# Substitutions in a minibinder designed against RsfS

The target is the ribosomal silencing factor RsfS from Peptostreptococcaceae, and the binder is a helical protein of 64 residues.

Target sequence: MNELKTIISAIKDKLGENIVILDIKKVSTISEYFIIASADNERKVSAIAKNVEDEMKNISYFAYSKEGYDTQKWIVLDYGECIVHIFKNEERAFYDLERLWKDAPYIDIDTILA

Starting binder sequence: GIDGFLNPMKIVLRSLDKEEALKYVKDLREKLLKKVPEDDDEEKKAVKEAVEYLRKFIKEYFNQ

Computed backbone of the complex, before any changes:
Amino acid sequence: MNELKTIISAIKDKLGENIVILDIKKVSTISEYFIIASADNERKVSAIAKNVEDEMKNISYFAYSKEGYDTQKWIVLDYGECIVHIFKNEERAFYDLERLWKDAPYIDIDTILA
Amino acid sequence: GIDGFLNPMKIVLRSLDKEEALKYVKDLREKLLKKVPEDDDEEKKAVKEAVEYLRKFIKEYFNQ
């Protein structure tokens, strides 16, 4: 919960759009959540992802792996239980990770931030 | 091109159970090929090679 709150607050601070949390425990034995957000250009995508890293570092969490800074169109930060996805809008619609889990429970972000 | 998304995709695939990862890659192959012009044989080949690379990644990652 502290990880999720930190991630979502960092995304909102840099104006990430359409933030969703997918509970992927039914399709994954090692990760629990995808956190997905988007922005309308590469610069914003990178700024959001970097702010997530900065804020997570402030609570002593470091990504095990990160990819996508070279294109800035889909950046993934792997924190183990939480995997953060920051997309440019077009790429989010194309890869549509949310569709793969049509019946998966969404977690209400207002509950996380409360 | 799809080559720029291979590394983010590997994080997604290893975060899923093997069967779900294989299912996602099969669906992705079909979506990507629909976007390629019918007469662009080089891009079709690139898509097929990238998808095969991802399938091999899944098999090697989960068979350890």

The site on RsfS spans strand residues such as Ser65, Trp74 and Asp78, a helical region containing Phe94 and Tyr95, and a loop including Val27 to Ile30. The binder meets it with its first two helices and their connecting loop.

The structures and binding effects described here are a model's predictions, not measurements. Each round alters the binder and is compared with the baseline, the best design up to that point.

## Round 1: Arg14Gly

Arg14Gly, in helix 1, is predicted to be deleterious. The arginine donates a hydrogen bond to target Ser65 and forms a salt bridge with target Asp78, whereas glycine only grazes target Ile30. Losing these polar interactions probably accounts for the result, and the baseline stands.

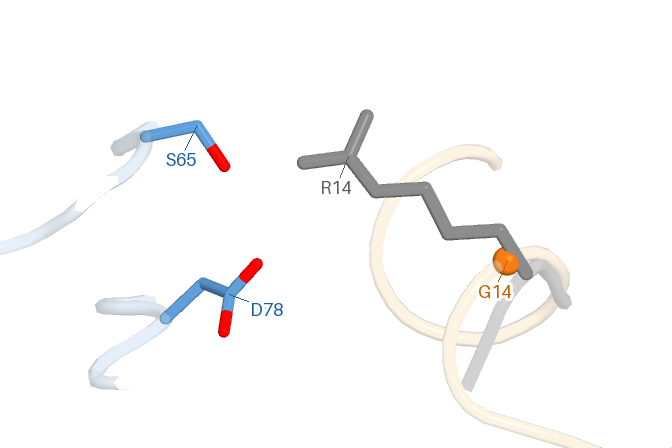
Arg14Gly near target Ser65 and Asp78, with the old side chain gray, the new one orange and target residues blue. The close-ups each come from a single predicted structure, whose polar contacts are dashed; the description keeps to bonds found in a majority of the models.

## Round 2: Leu32Phe

Leu32Phe, in helix 2, leaves predicted affinity about the same. Leucine rests against target Phe94, and phenylalanine reaches Tyr95 as well, while binder Ile11 loses contact with target Ser65. The larger hydrophobic side chain seems to fit without advantage and is not kept.

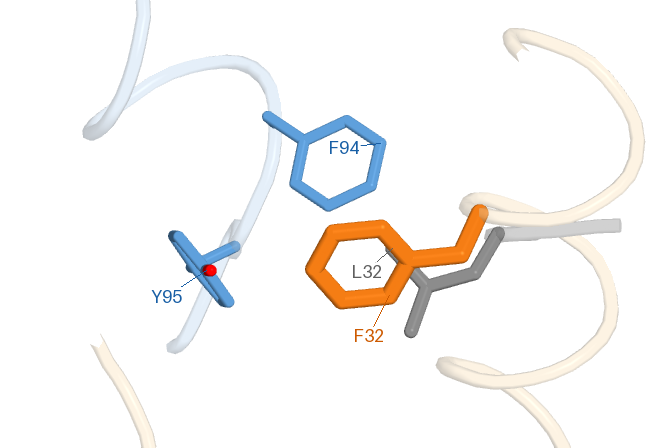
Leu32Phe beside target Phe94 and Tyr95.

## Round 3: Gly4Asp

With Gly4Asp, in helix 1, the design is predicted to bind more tightly. Glycine scarcely reaches target Thr71, but aspartate sits against it. The added contact may help, as may replacing a flexible glycine with an acidic residue near the start of a helix. This design becomes the baseline.

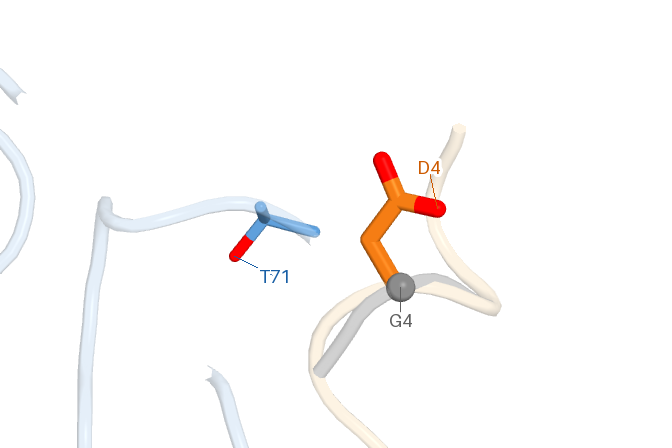
Gly4Asp beside target Thr71.

## Round 4: Phe5Asn and Met9Leu

Together, Phe5Asn and Met9Leu in helix 1 are predicted to be neutral. Phenylalanine contacts target Lys73, Trp74, Glu91 and Tyr95; asparagine retains only the aromatic partners but adds a hydrogen bond to Tyr95. Leucine, like methionine, lies against target Trp74 and Tyr95, and binder Leu28 gains contact with target Phe94. Gains and losses may cancel, and the pair is not adopted.

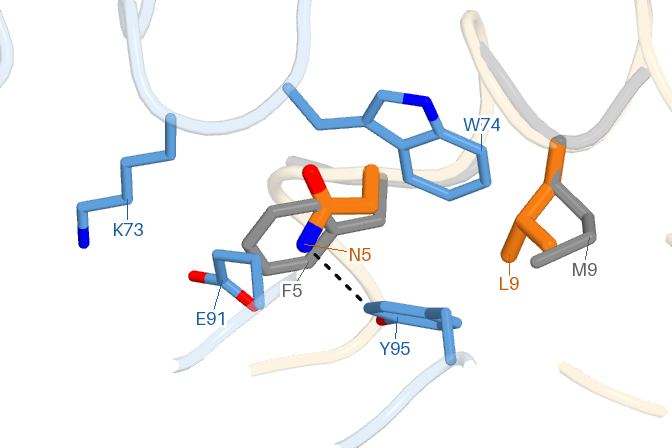
Phe5Asn and Met9Leu with target Lys73, Trp74, Glu91 and Tyr95.

## Round 5: Met9Phe

Met9Phe makes a far poorer predicted binder and is discarded. The ring still meets target Trp74 and Tyr95, but its neighbors rearrange. Binder Phe5 loses target Lys73 and Trp74, and binder Asp4 loses target Thr71 and lies near the like-charged target Asp70, although binder Asn7 gains a hydrogen bond to target Glu67. A rigid ring may be too bulky for the space that methionine fills.

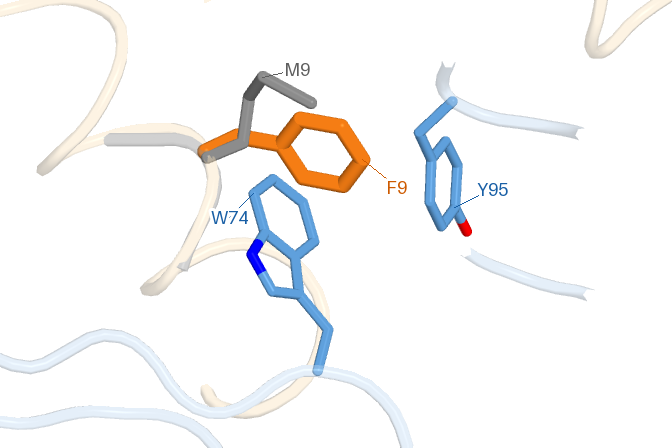
Met9Phe beside target Trp74 and Tyr95.

## Round 6: Glu20Ala

Predicted affinity is essentially unchanged by Glu20Ala, in helix 2. Both residues touch target Val27, which suggests that this nonpolar contact has no need of the carboxylate. The baseline keeps its glutamate.

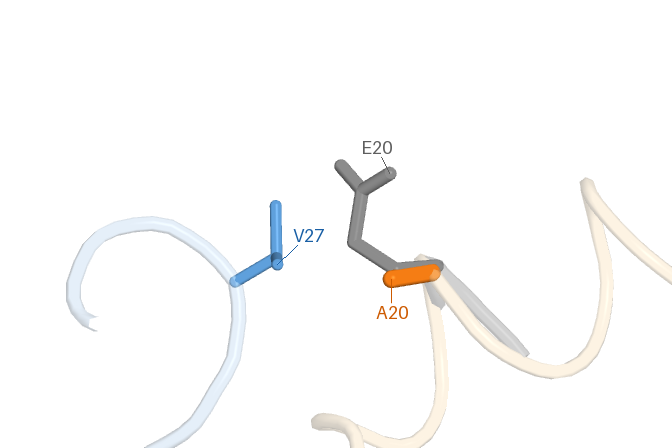
Glu20Ala beside target Val27.

## Round 7: Arg14Tyr and Glu20Asp

The predicted effect of Arg14Tyr with Glu20Asp is negative. Tyrosine leans on target Ile30 in place of arginine's bonds to Ser65 and Asp78, and aspartate loses target Val27. Binder Phe5 also parts from target Lys73 and Glu91, and binder Val12 from target Phe34. Round 1 makes the missing arginine a plausible cause, though Glu20Asp may contribute. Neither is retained.

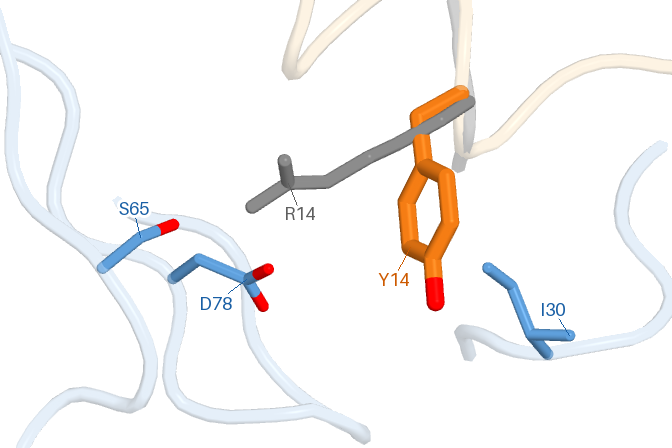
Arg14Tyr with target Ile30, Ser65 and Asp78.

## Round 8: Leu28Ala and Lys35Pro

Combining Leu28Ala and Lys35Pro, both in helix 2, is predicted to be strongly deleterious. In the baseline, the leucine contacts target Tyr95 and the lysine contacts target Phe94. The variant cannot be placed reliably on the target, so its contacts are unknown. Alanine removes hydrophobic surface and proline can disrupt a helix, so either could be responsible. Both are dropped.

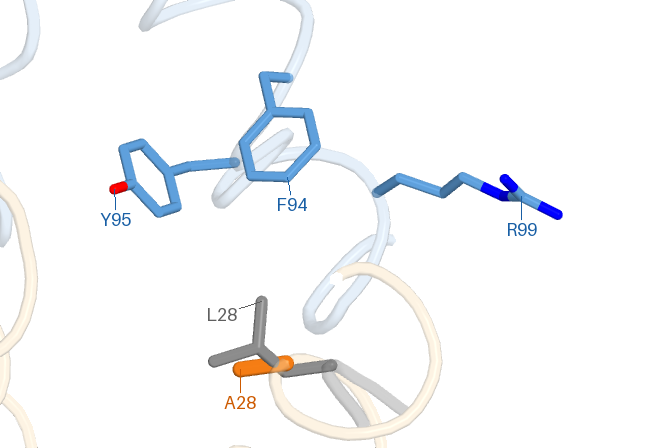
Leu28Ala with target Phe94, Tyr95 and Arg99.

## Round 9: Leu28Asp

The Leu28Asp variant is predicted to bind much more weakly and is set aside. Aspartate trades leucine's contact with target Tyr95 for a salt bridge with target Arg99, and binder Lys31 gains a hydrogen bond to the backbone of target Tyr95. These polar gains apparently cannot replace a hydrophobic side chain against the aromatic ring.

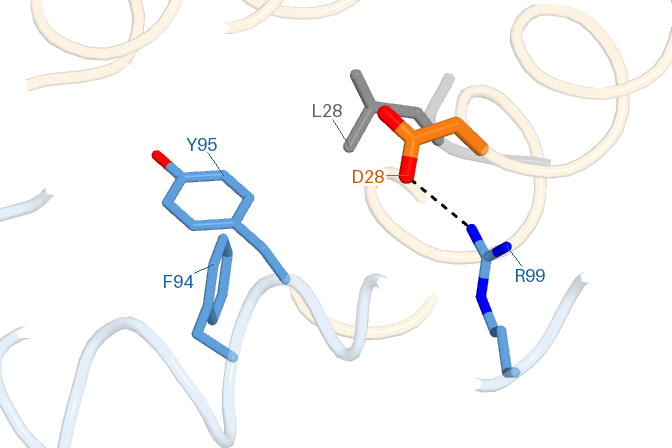
Leu28Asp with target Phe94, Tyr95 and Arg99.

## Round 10: Arg14Met

Predicted affinity is lower with Arg14Met, so the arginine stays. Methionine is long and flexible but uncharged, and it merely brushes target Ile30, forming neither the Ser65 hydrogen bond nor the Asp78 salt bridge. Binder Val12 also loses target Phe34. Length alone appears insufficient here.

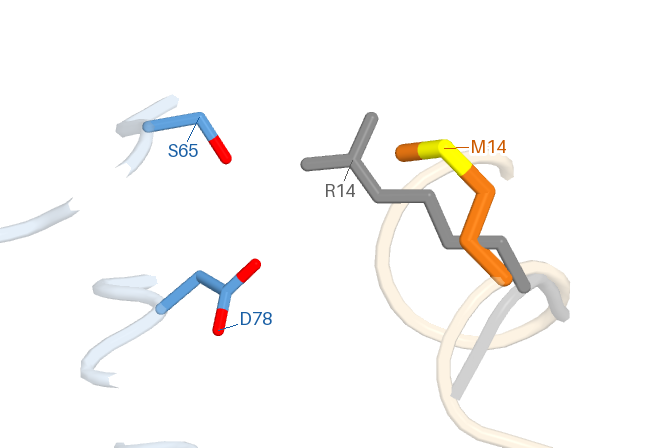
Arg14Met near target Ser65 and Asp78.

## Round 11: Pro8Ile

Pro8Ile, in helix 1, is predicted to be neutral and is not kept. Isoleucine preserves proline's contacts with target Glu67 and Trp74 and adds Val76. Meanwhile, binder Asp4 moves from target Thr71 toward the acidic Glu67 and Asp70, and binder Phe5 loses target Lys73 and Trp74. Similar losses accompany Met9Phe, so they alone do not explain the large predicted drop in round 5.

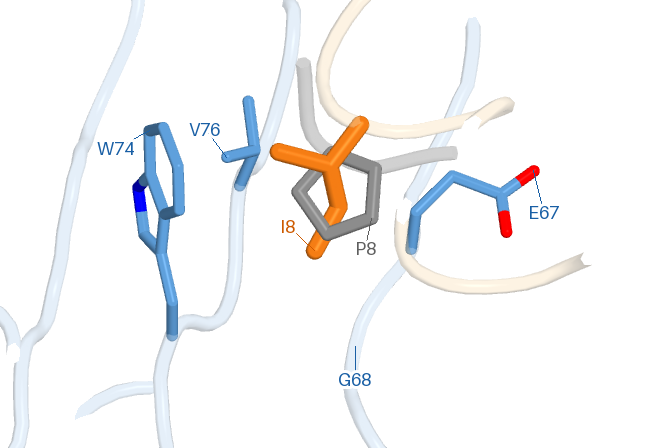
Pro8Ile with target Glu67, Gly68, Trp74 and Val76.

## Round 12: Ile11Tyr and Asp27Trp

Ile11Tyr in helix 1 and Asp27Trp in helix 2 together make little difference to predicted affinity. Isoleucine lies across target Ser65, Lys66, Glu67, Val76 and Asp78; tyrosine hydrogen-bonds to Ser65 and Asp78 and rests against Val76, Asp78 and Ile83. The aspartate has no stable partner, and tryptophan only skims target Phe94, Tyr95 and Asp96.

Elsewhere, binder Asn7, Arg14 and Ser15 gain contacts, while binder Phe5 and Val12 lose some. The changes may offset each other, and the baseline is unchanged.

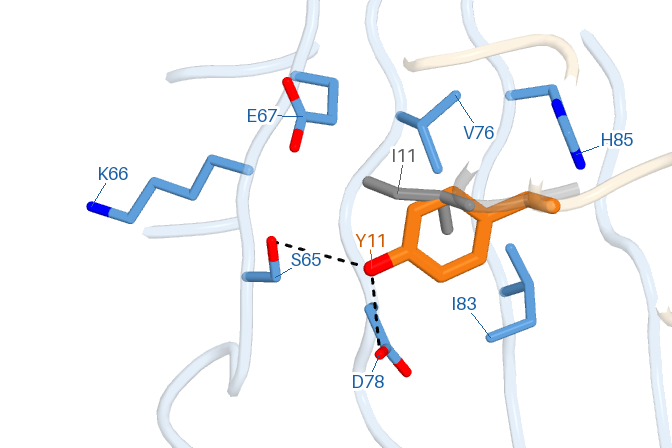
Ile11Tyr among target residues including Ser65, Val76, Asp78 and Ile83.

## Round 13: Leu32Gln

Leu32Gln yields a poorer predicted binder and is not adopted. Glutamine touches target Phe94 just as leucine does, so the contacts offer no explanation. Since phenylalanine is tolerated here, the position probably prefers a hydrophobic side chain to a polar amide.

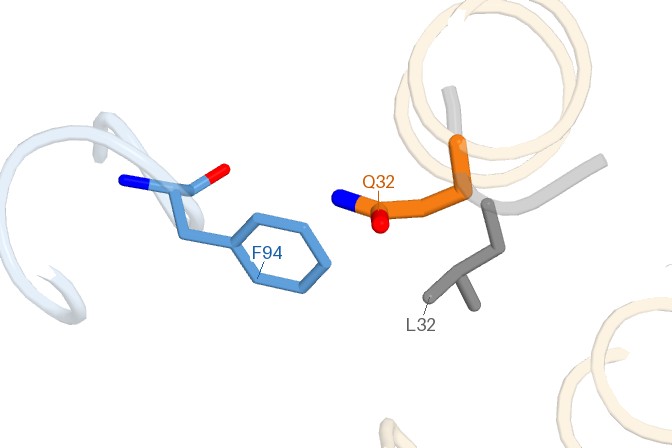
Leu32Gln beside target Phe94.

## Round 14: Met9Phe and Asp17Ser

Predicted affinity is far lower when Met9Phe is paired with Asp17Ser, in the connecting loop. Serine keeps the backbone hydrogen bond with target Val27 but loses aspartate's packing against Val27 and Ser28 and its hydrogen bond to the Thr29 backbone. Phe9 still meets target Trp74 and Tyr95, while binder Asp4 and Phe5 again lose contacts. Met9Phe alone causes a large predicted drop, so the serine's effect cannot be judged. Neither is kept.

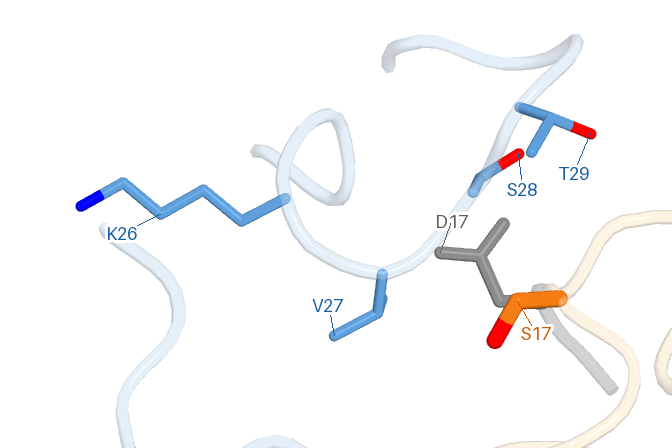
Asp17Ser with target Lys26, Val27, Ser28 and Thr29.

## Round 15: Arg14Asp

Arg14Asp is predicted to weaken binding, and the baseline holds. The short, acidic side chain cannot pair with target Asp78, loses Ser65 and only just reaches Ile30. New contacts of binder Leu28 with target Phe94, and of binder Lys31 with the target Ala93 backbone, apparently do not compensate.

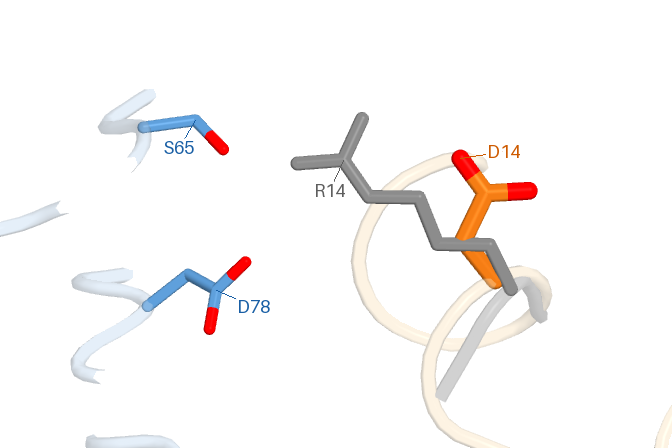
Arg14Asp near target Ser65 and Asp78.

## Round 16: Arg14His and Tyr24Trp

Arg14His with Tyr24Trp, in helix 2, has a negative predicted effect. Histidine gives up target Ser65 and Asp78 for a glancing contact with Ile30. Tryptophan keeps tyrosine's contacts with target Leu97 and Leu100 and adds Trp101, but loses the hydrogen bond to the Tyr95 backbone. Removing arginine could suffice to explain the outcome, leaving the tryptophan's effect unresolved. The pair is dropped.

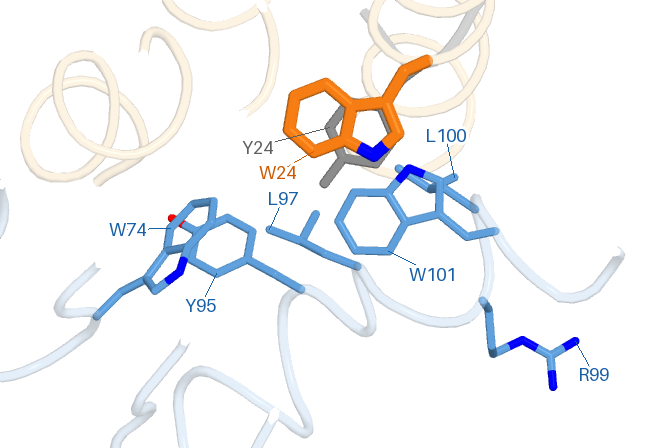
Tyr24Trp among target residues including Tyr95, Leu97, Leu100 and Trp101.

## Round 17: Met9Leu and Val47Ala

Met9Leu together with Val47Ala, in helix 3, is predicted to be beneficial, and both enter the baseline. Leucine preserves the contacts with target Trp74 and Tyr95, while position 47 has no persistent target contact before or after. Binder Leu28 gains target Phe94, and binder Ser15 loses target Ile83.

The contacts do not clearly explain the improvement, since the Leu28 gain also appears in rounds 4 and 15. Neither substitution is tested alone, so the credit belongs to the pair.

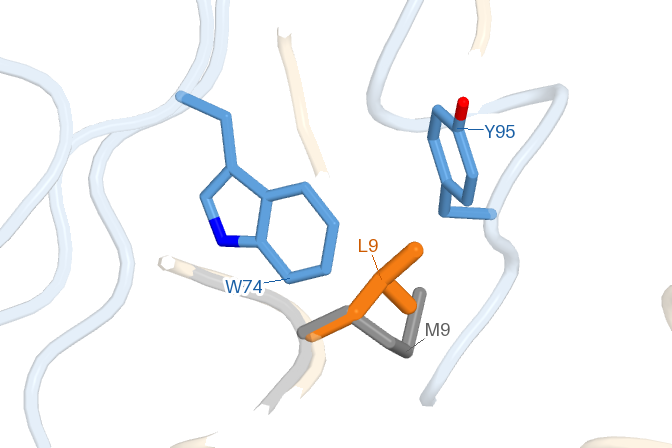
Met9Leu beside target Trp74 and Tyr95.

## The final design

The best design carries Gly4Asp, Met9Leu and Val47Ala. It has a confidently modelled interface and is predicted to bind more tightly than the starting design.

Final binder sequence: GIDDFLNPLKIVLRSLDKEEALKYVKDLREKLLKKVPEDDDEEKKAAKEAVEYLRKFIKEYFNQ

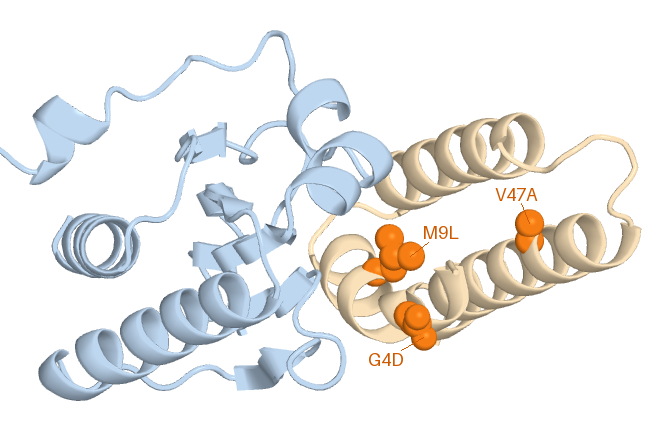
The final complex, with the target pale blue, the binder pale orange and side chains that differ from the start as orange spheres.

## What the target favors

The predictions favor hydrophobic side chains against the target's aromatic residues. Binder position 9 suits leucine or methionine beside Trp74 and Tyr95, position 28 suits leucine beside Phe94 and Tyr95, and position 32 accepts leucine or phenylalanine beside Phe94. Among polar residues, they favor arginine at binder position 14, which engages target Ser65 and Asp78, and aspartate over glycine at binder position 4, near target Thr71.

Binder Phe5, Ile11, Val12, Asp17 and Tyr24 also carry the modelled interface, although none is varied alone. Binder position 8 tolerates isoleucine, and position 20 tolerates alanine.

The predictions argue against phenylalanine at binder position 9, aspartate at 28, glutamine at 32, the pairing of Leu28Ala with Lys35Pro, and every tested replacement of Arg14.